The target is a bacteriocin immunity protein from Eubacteriales.

Target sequence: MGNSEKLSRKEKRELVENNLLARVYDLILNEQTSEEERSNLVEFKNAVESGKDFQLETMKLAENLRQLALRKFKHKEKLSDEVSKFYMDISTTGLFEKNLAIGLCATKFWLQ

Starting nanobody, numbered sequentially along the chain: EVQLVESGGGLVQPGGSLTLSCAASGFVFKFHPMAWYRQAPGKKRELVAGILPKGKTDYMDSVKGRFTISRDNAKNSVYLQMNSLRAEDTAVYYCARIIIRGLLTGELYYSWGQGTLVTVSS

Computed backbone of the complex, before any changes:
Amino acid sequence: MGNSEKLSRKEKRELVENNLLARVYDLILNEQTSEEERSNLVEFKNAVESGKDFQLETMKLAENLRQLALRKFKHKEKLSDEVSKFYMDISTTGLFEKNLAIGLCATKFWLQ
Amino acid sequence: EVQLVESGGGLVQPGGSLTLSCAASGFVFKFHPMAWYRQAPGKKRELVAGILPKGKTDYMDSVKGRFTISRDNAKNSVYLQMNSLRAEDTAVYYCARIIIRGLLTGELYYSWGQGTLVTVSS
């Protein structure tokens, strides 16, 4: 850590985690979220709030939603719109922590 | 429905103080970065101060040492304490909720209040 004026790596991770939790809470309460989608989101929320590894649980959630999307596609269905947007966002950032941190640094200071 | 309601603006003499408040509803407040922006007549809206969910703050250079942003997650509220006010601080002040949509791109979306007018005049 060479510059304490900017967000540290830990602070960027915490911001990302808070953002993901905010979106998960919104999705759980969204009427358009199917029960199968909601069950996966609740499982994720409970796991991370109990102290399980956030990145690992995010990867598990992404995989579970991917499997659900495949099953729905076989029946000419798809994930709900907001869950689909969430899935695409987390599936592009799962294992690539450095890319995730770069995306959050697009704001001007810690929001830069 | 997301709502941000600012209050506390008014007329004050140079060197005076004001406290702005922002009451938030319709979302899980504690997870969101919040900010105060201001817009003076004929100027672009500019970031004044920001506060992260866990309380880390930052300020534009011209207000450092004079303004303090704070939040109360239990009351779903954000505050801006403004001291040593100057004529150049005259503006409409807006509370903002910041939403990060693109985790890789860092796309930002904002929810805005209606604003509260601060006039600093002798």

Nothing here has been tested at the bench: all structures and effects on binding are computed predictions.

## Candidate 1: positions 31 and 58

The binder takes two mutations, Phe31 to Tyr in CDR1 and Asp58 to Lys in CDR2, and the calculation favors the pair over the start. Tyr31 keeps the old ring's contacts with target Asn18, Leu21, Ala22 and Tyr25, and adds a hydrogen bond to target Glu49. Lys58 rests against target Trp110, as the aspartate does, but also hydrogen-bonds to its backbone.

The binder shifts, bringing its Pro33 against target Phe109, its Leu104 against target Ala101, and its Lys64 into a salt bridge with target Glu5. Either mutation could account for the gain, and both are carried forward in the best design so far.

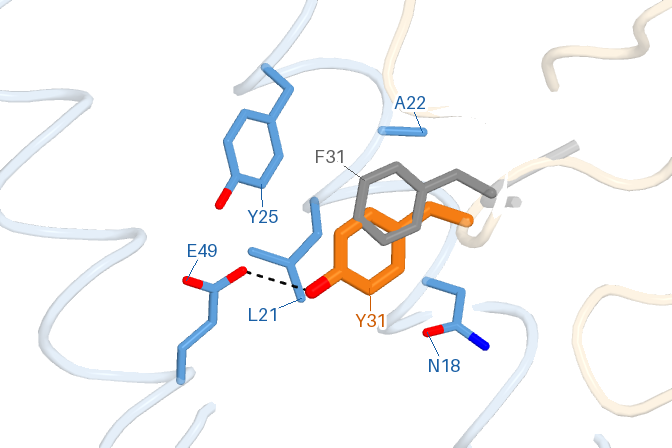
Binder Phe31 to Tyr near target Tyr25 and Glu49, with the old side chain gray, the new one orange and target residues blue. Each close-up shows one of several predicted models, with close polar atoms joined by dashes; only those that persist from model to model count as bonds in the text.

## Candidate 2: positions 52 and 100

Binder Leu52 to Tyr in CDR2, together with Ile100 to Leu in CDR3, is strongly disfavored. In the best design so far, Leu52 lies against target Phe109 and Trp110, while Ile100 touches target Cys105 and makes a backbone hydrogen bond to target Asn19. The candidate cannot be placed reliably, so its contacts are unknown. Tyrosine may crowd the two aromatic rings, but the altered branching at position 100 could matter too.

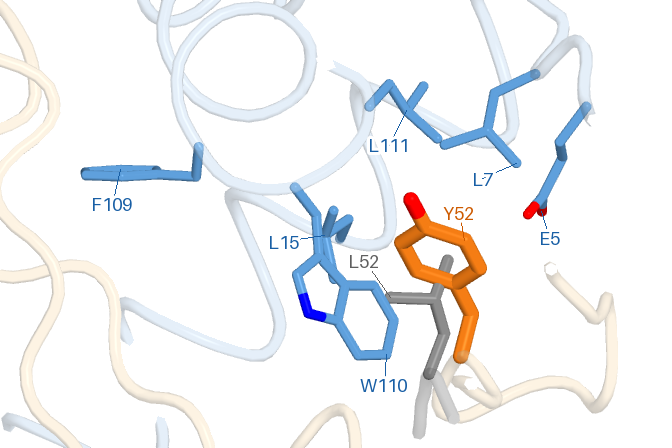
Binder Leu52 to Tyr, with target Leu7, Leu15, Phe109 and Trp110.

## Candidate 3: positions 28 and 52

With binder Val28 to Gln in CDR1 and Leu52 to Met, the calculation disfavors the design by a wide margin. No dependable binding arrangement emerges. The mutations replace a compact hydrophobic group on target Tyr25 with a polar one, and the branched leucine on target Phe109 and Trp110 with a more flexible chain. Leu52 may be hard to replace, although neither this candidate nor the previous one isolates it.

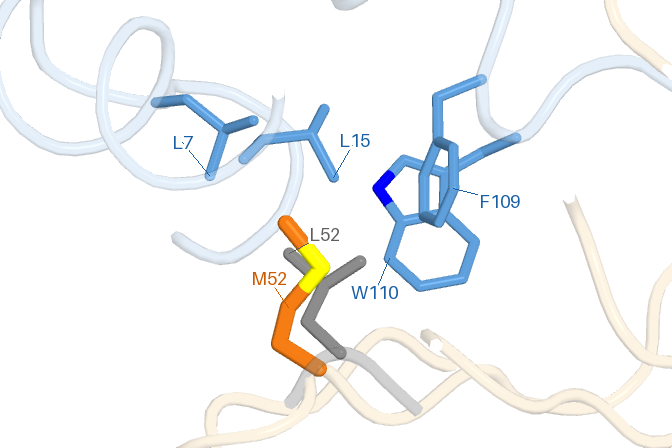
Binder Leu52 to Met beside target Leu7, Leu15, Phe109 and Trp110.

## Candidate 4: positions 31 and 103

Binder Tyr31 to Arg, paired with Leu103 to His in CDR3, is neither favored nor disfavored. Arg31 gives up target Asn18 and Leu21 but stays on Ala22 and Tyr25, hydrogen-bonding to the latter and forming a salt bridge with target Glu49. Binder Val28 and His32 gain hydrogen bonds to target Asp26.

Meanwhile, His103 loses the leucine's packing and backbone hydrogen bond with target Asp89, and only grazes target Cys105. Gains in one loop may offset losses in the other. Neither mutation is kept.

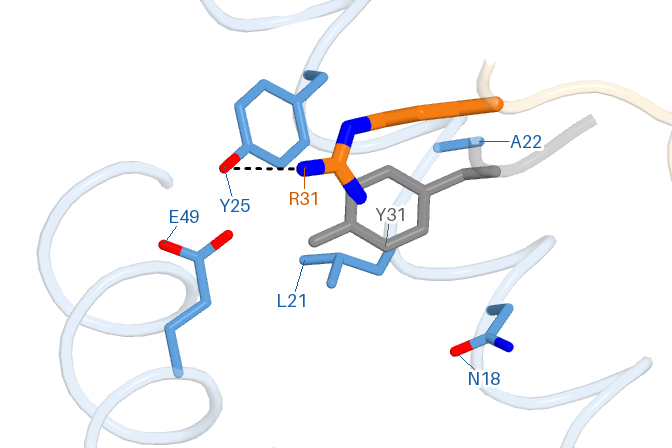
Binder Tyr31 to Arg, with target Ala22, Tyr25 and Glu49.

## Candidate 5: positions 53 and 104

This candidate combines binder Pro53 to Tyr in CDR2 with Leu104 to Ala in CDR3, and it is heavily disfavored. Tyr53 retains the proline's contact with target Asn18 and adds a hydrogen bond to it. The short Ala104 has no lasting contact, whereas leucine reaches target Thr93 and Ala101. Binder Pro33 also leaves target Phe109, and binder Leu103 loses its backbone hydrogen bond to target Asp89. This pair alone cannot show which mutation is responsible.

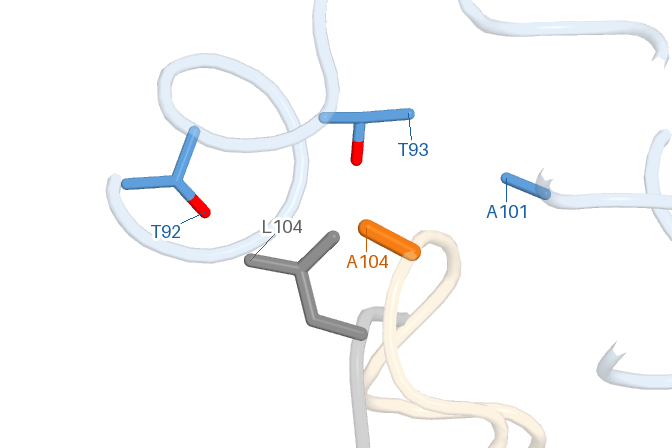
Binder Leu104 to Ala near target Thr92, Thr93 and Ala101.

## Candidate 6: position 53

On its own, binder Pro53 to Tyr is strongly disfavored by the calculation, so it could explain the previous result without help from Ala104. The local contacts do not show why: tyrosine packs against and hydrogen-bonds to both target Glu14 and Asn18, where proline meets only Asn18. Farther away, binder Leu103 again loses its bond to target Asp89. Proline restricts the backbone, and it may hold CDR2 in a shape that matters more than the added hydrogen bonds.

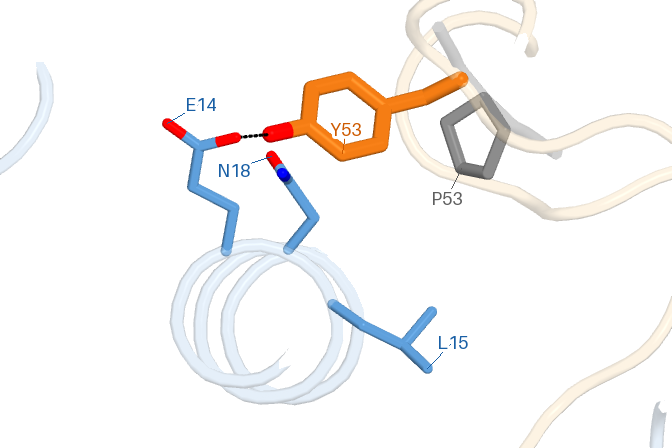
Binder Pro53 to Tyr, with target Glu14, Leu15 and Asn18.

## Candidate 7: position 27

Changing binder Phe27 to His in CDR1 gives a disfavored candidate. Phenylalanine only brushes target Asp26, while histidine settles against target Tyr25 and Leu29. Binder Val28 and Pro53 gain packing too, but the salt bridge from binder Arg97 to target Asp26 disappears, as does the bond from binder Leu103 to target Asp89. Phe27 may support the binder's own loop structure, a role that its slight contact with the target would not reveal.

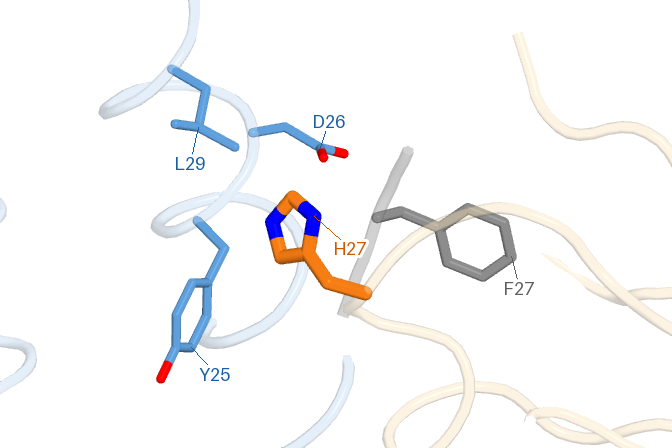
Binder Phe27 to His beside target Tyr25, Asp26 and Leu29.

## Candidate 8: positions 100 and 101

Two neighbors in the binder's CDR3 change, Ile100 to Phe and Arg101 to Leu, and the calculation strongly disfavors the result. Phe100 keeps the backbone hydrogen bond to target Asn19 and spreads over target Ile102, Cys105 and Ala106. Leu101 makes a backbone hydrogen bond to target Arg23 and removes a positive charge near target Arg23 and Lys85, but forfeits the salt bridge with target Glu82.

Binder Pro53, Leu103 and Leu104 each lose a contact as well. The larger ring may disturb how the loops sit, though the two mutations are not separated here.

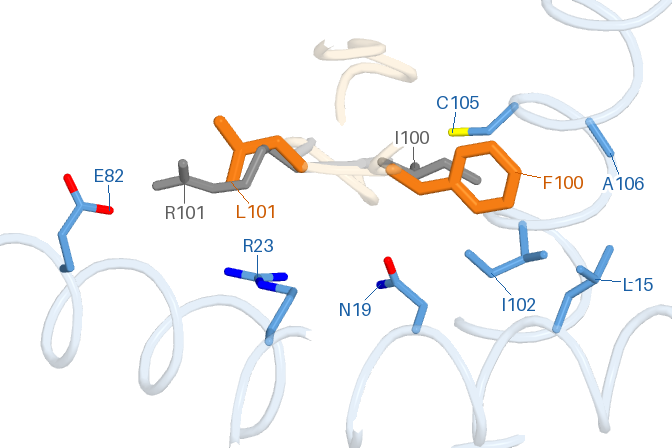
Binder Ile100 to Phe and Arg101 to Leu, with target Asn19, Arg23, Glu82 and Cys105.

## Candidate 9: position 31

Binder Tyr31 to Trp is sharply disfavored. Tyrosine fits among target Asn18, Leu21, Ala22 and Tyr25 and bonds to target Glu49, but the tryptophan variant yields no trustworthy model of the complex. Since this helical surface accommodates phenylalanine, tyrosine and flexible arginine, the broad, rigid double ring is probably the wrong shape for it.

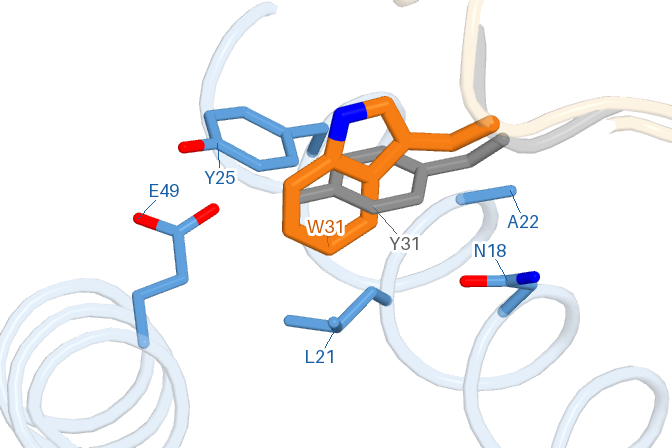
Binder Tyr31 to Trp, overlaid on the earlier design's pose, with target Asn18, Leu21, Ala22, Tyr25 and Glu49.

## Candidate 10: positions 57 and 103

Next come binder Thr57 to Trp in CDR2 and Leu103 to Tyr, a combination the calculation heavily disfavors. Beforehand, Thr57 scarcely reaches target Trp110, and Leu103 holds target Asp89 through packing and a backbone hydrogen bond. Afterward, the binder's position is too uncertain to read contacts from. Added aromatic bulk at either site could be the cause.

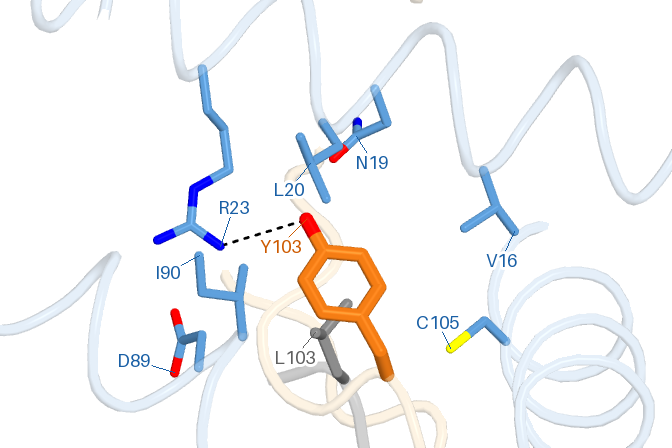
Binder Leu103 to Tyr among target Leu20, Arg23, Asp89 and Cys105.

## Candidate 11: position 33

A single mutation in the binder's CDR1, Pro33 to Ile, is favored by the calculation. Proline touches only target Phe109, while isoleucine reaches both Phe109 and Leu15. Binder Arg101 also gains a backbone hydrogen bond to target Arg23. The branched side chain plausibly fills more of the hydrophobic space between two helical stretches of the target. Ile33 joins Tyr31 and Lys58 in the best design so far.

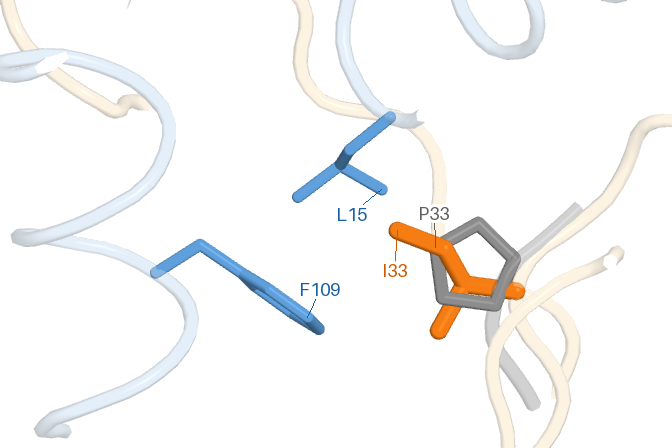
Binder Pro33 to Ile, with target Leu15 and Phe109.

## Candidate 12: positions 33 and 102

Binder Ile33 to Arg, along with Gly102 to Ala in CDR3, is disfavored by a large margin. Arg33 leaves target Leu15 and Phe109 to lie against target Trp110 and bond to its backbone. The binder shifts, and its Lys58 loses the hydrogen bond to that same backbone. Position 102 only skims target Asp89 before and after. A charge is likely a poor match for the hydrophobic site, but losing glycine's flexibility may also contribute.

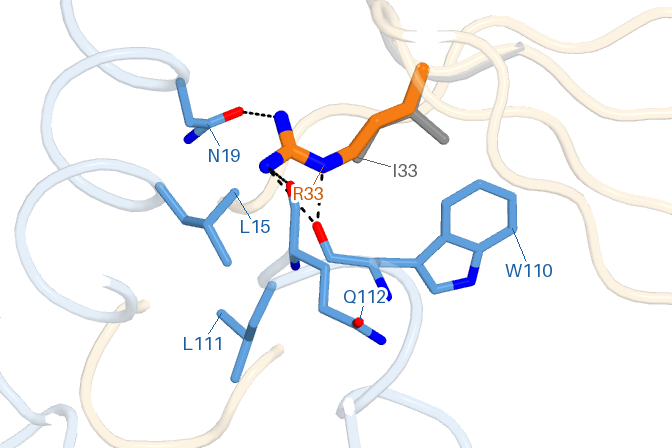
Binder Ile33 to Arg near target Leu15, Asn19 and Trp110, with the old binder overlaid on the new pose.

## Candidate 13: position 104

For binder Leu104 to Ser, the calculation shows no clear preference. Leucine rests on target Thr93, whereas serine makes only a glancing contact with target Asp89. That hydrophobic contact appears to contribute little, consistent with Pro53 to Tyr being the main problem in candidate 5. The best design so far keeps Leu104.

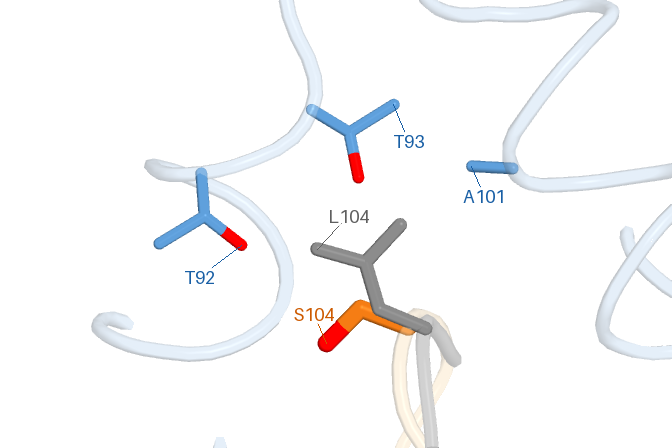
Binder Leu104 to Ser, with target Thr92, Thr93 and Ala101.

## Candidate 14: position 103

Binder Leu103 to Lys comes out about level with the best design so far. Lysine moves onto target Met88, giving up the leucine's packing on target Asp89 and Thr93 and its backbone hydrogen bond to Asp89. Binder Gly102 now bonds to that aspartate instead, which suggests that the loop can compensate through a neighboring backbone group. The mutation is not carried forward.

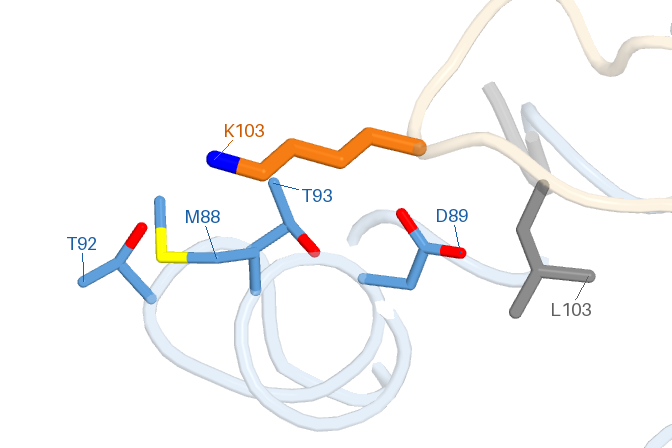
Binder Leu103 to Lys near target Met88, Asp89 and Thr93, with the old binder overlaid on the new pose.

## Candidate 15: positions 101 and 105

Together, Arg101 to Tyr and Thr105 to Ala in the binder's CDR3 make little difference to the calculation. Tyr101 leans on target Arg23 in place of the earlier backbone hydrogen bond. The salt bridge with target Glu82 goes, but so does the like charge near target Lys85, and these effects may cancel. Ala105 sheds a marginal contact with target Lys108, and binder Gly102 again takes over the bond to target Asp89. Neither mutation is retained.

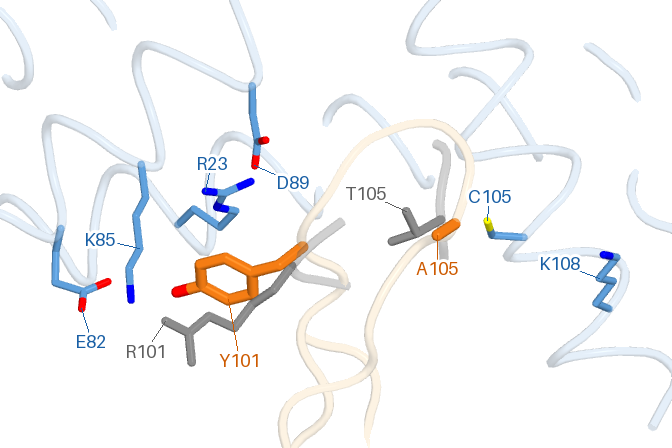
Binder Arg101 to Tyr and Thr105 to Ala, with target Arg23, Glu82, Lys85 and Lys108.

## Candidate 16: position 56

Binder Lys56 to Leu in CDR2 is neither favored nor disfavored. Lysine lies along target Glu5, Leu7, Glu11 and Trp110, with a salt bridge to Glu11 and a hydrogen bond to the backbone of target Lys6. Leucine keeps only faint contact with Leu7 and Glu11. The contacts do not explain why so much can be lost at so little cost. Lys56 stays.

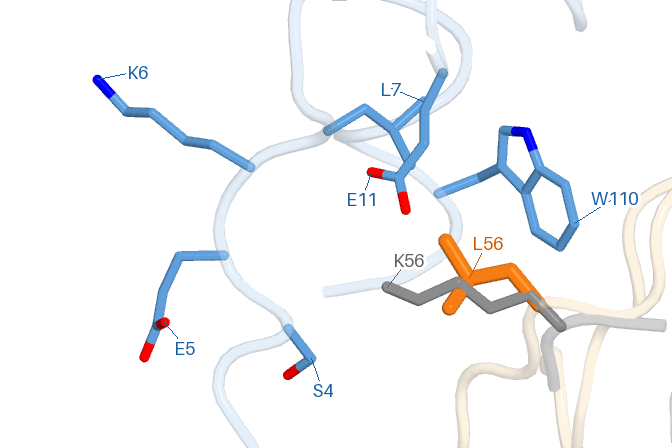
Binder Lys56 to Leu beside target Glu5, Lys6, Leu7, Glu11 and Trp110.

## What the target wants from a binder

The best design overall is candidate 11, carrying Phe31 to Tyr, Pro33 to Ile and Asp58 to Lys. The calculation strongly favors it over the start and models its interface with confidence.

Final sequence: EVQLVESGGGLVQPGGSLTLSCAASGFVFKYHIMAWYRQAPGKKRELVAGILPKGKTKYMDSVKGRFTISRDNAKNSVYLQMNSLRAEDTAVYYCARIIIRGLLTGELYYSWGQGTLVTVSS

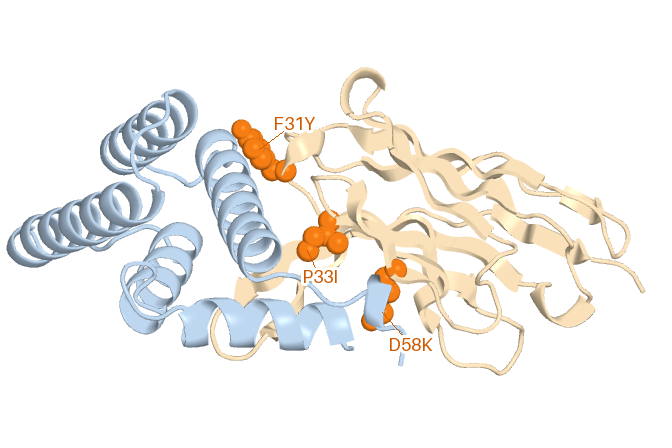
The whole final complex, with the target pale blue, the binder pale orange and side chains that differ from the start as orange spheres.

The predictions favor a branched hydrophobic residue at binder position 33, spanning target Leu15 and Phe109; this is the only gain traced to a single mutation. They also favor, as a pair, tyrosine at 31, covering the target helix around Ala22 and reaching Glu49, and lysine at 58, bonding to the target backbone at Trp110 and Gln112.

Around these, the predictions favor keeping binder Pro53 against target Asn18, and binder Phe27 despite its minimal contact. Binder Leu52 on target Trp110 and binder Ile100 on target Leu15, Asn19 and Cys105 also seem best left as they are, though that evidence comes only from paired mutations. Binder positions 56, 101, 103 and 104 accept some quite different side chains with little predicted change.

The mutations to avoid in these models are mostly those adding aromatic bulk: clearly tryptophan at binder position 31 and tyrosine at 53, and possibly rings at 52 and 100. A charge at 33 is also suspect, since the predictions favor a snug hydrophobic fit there.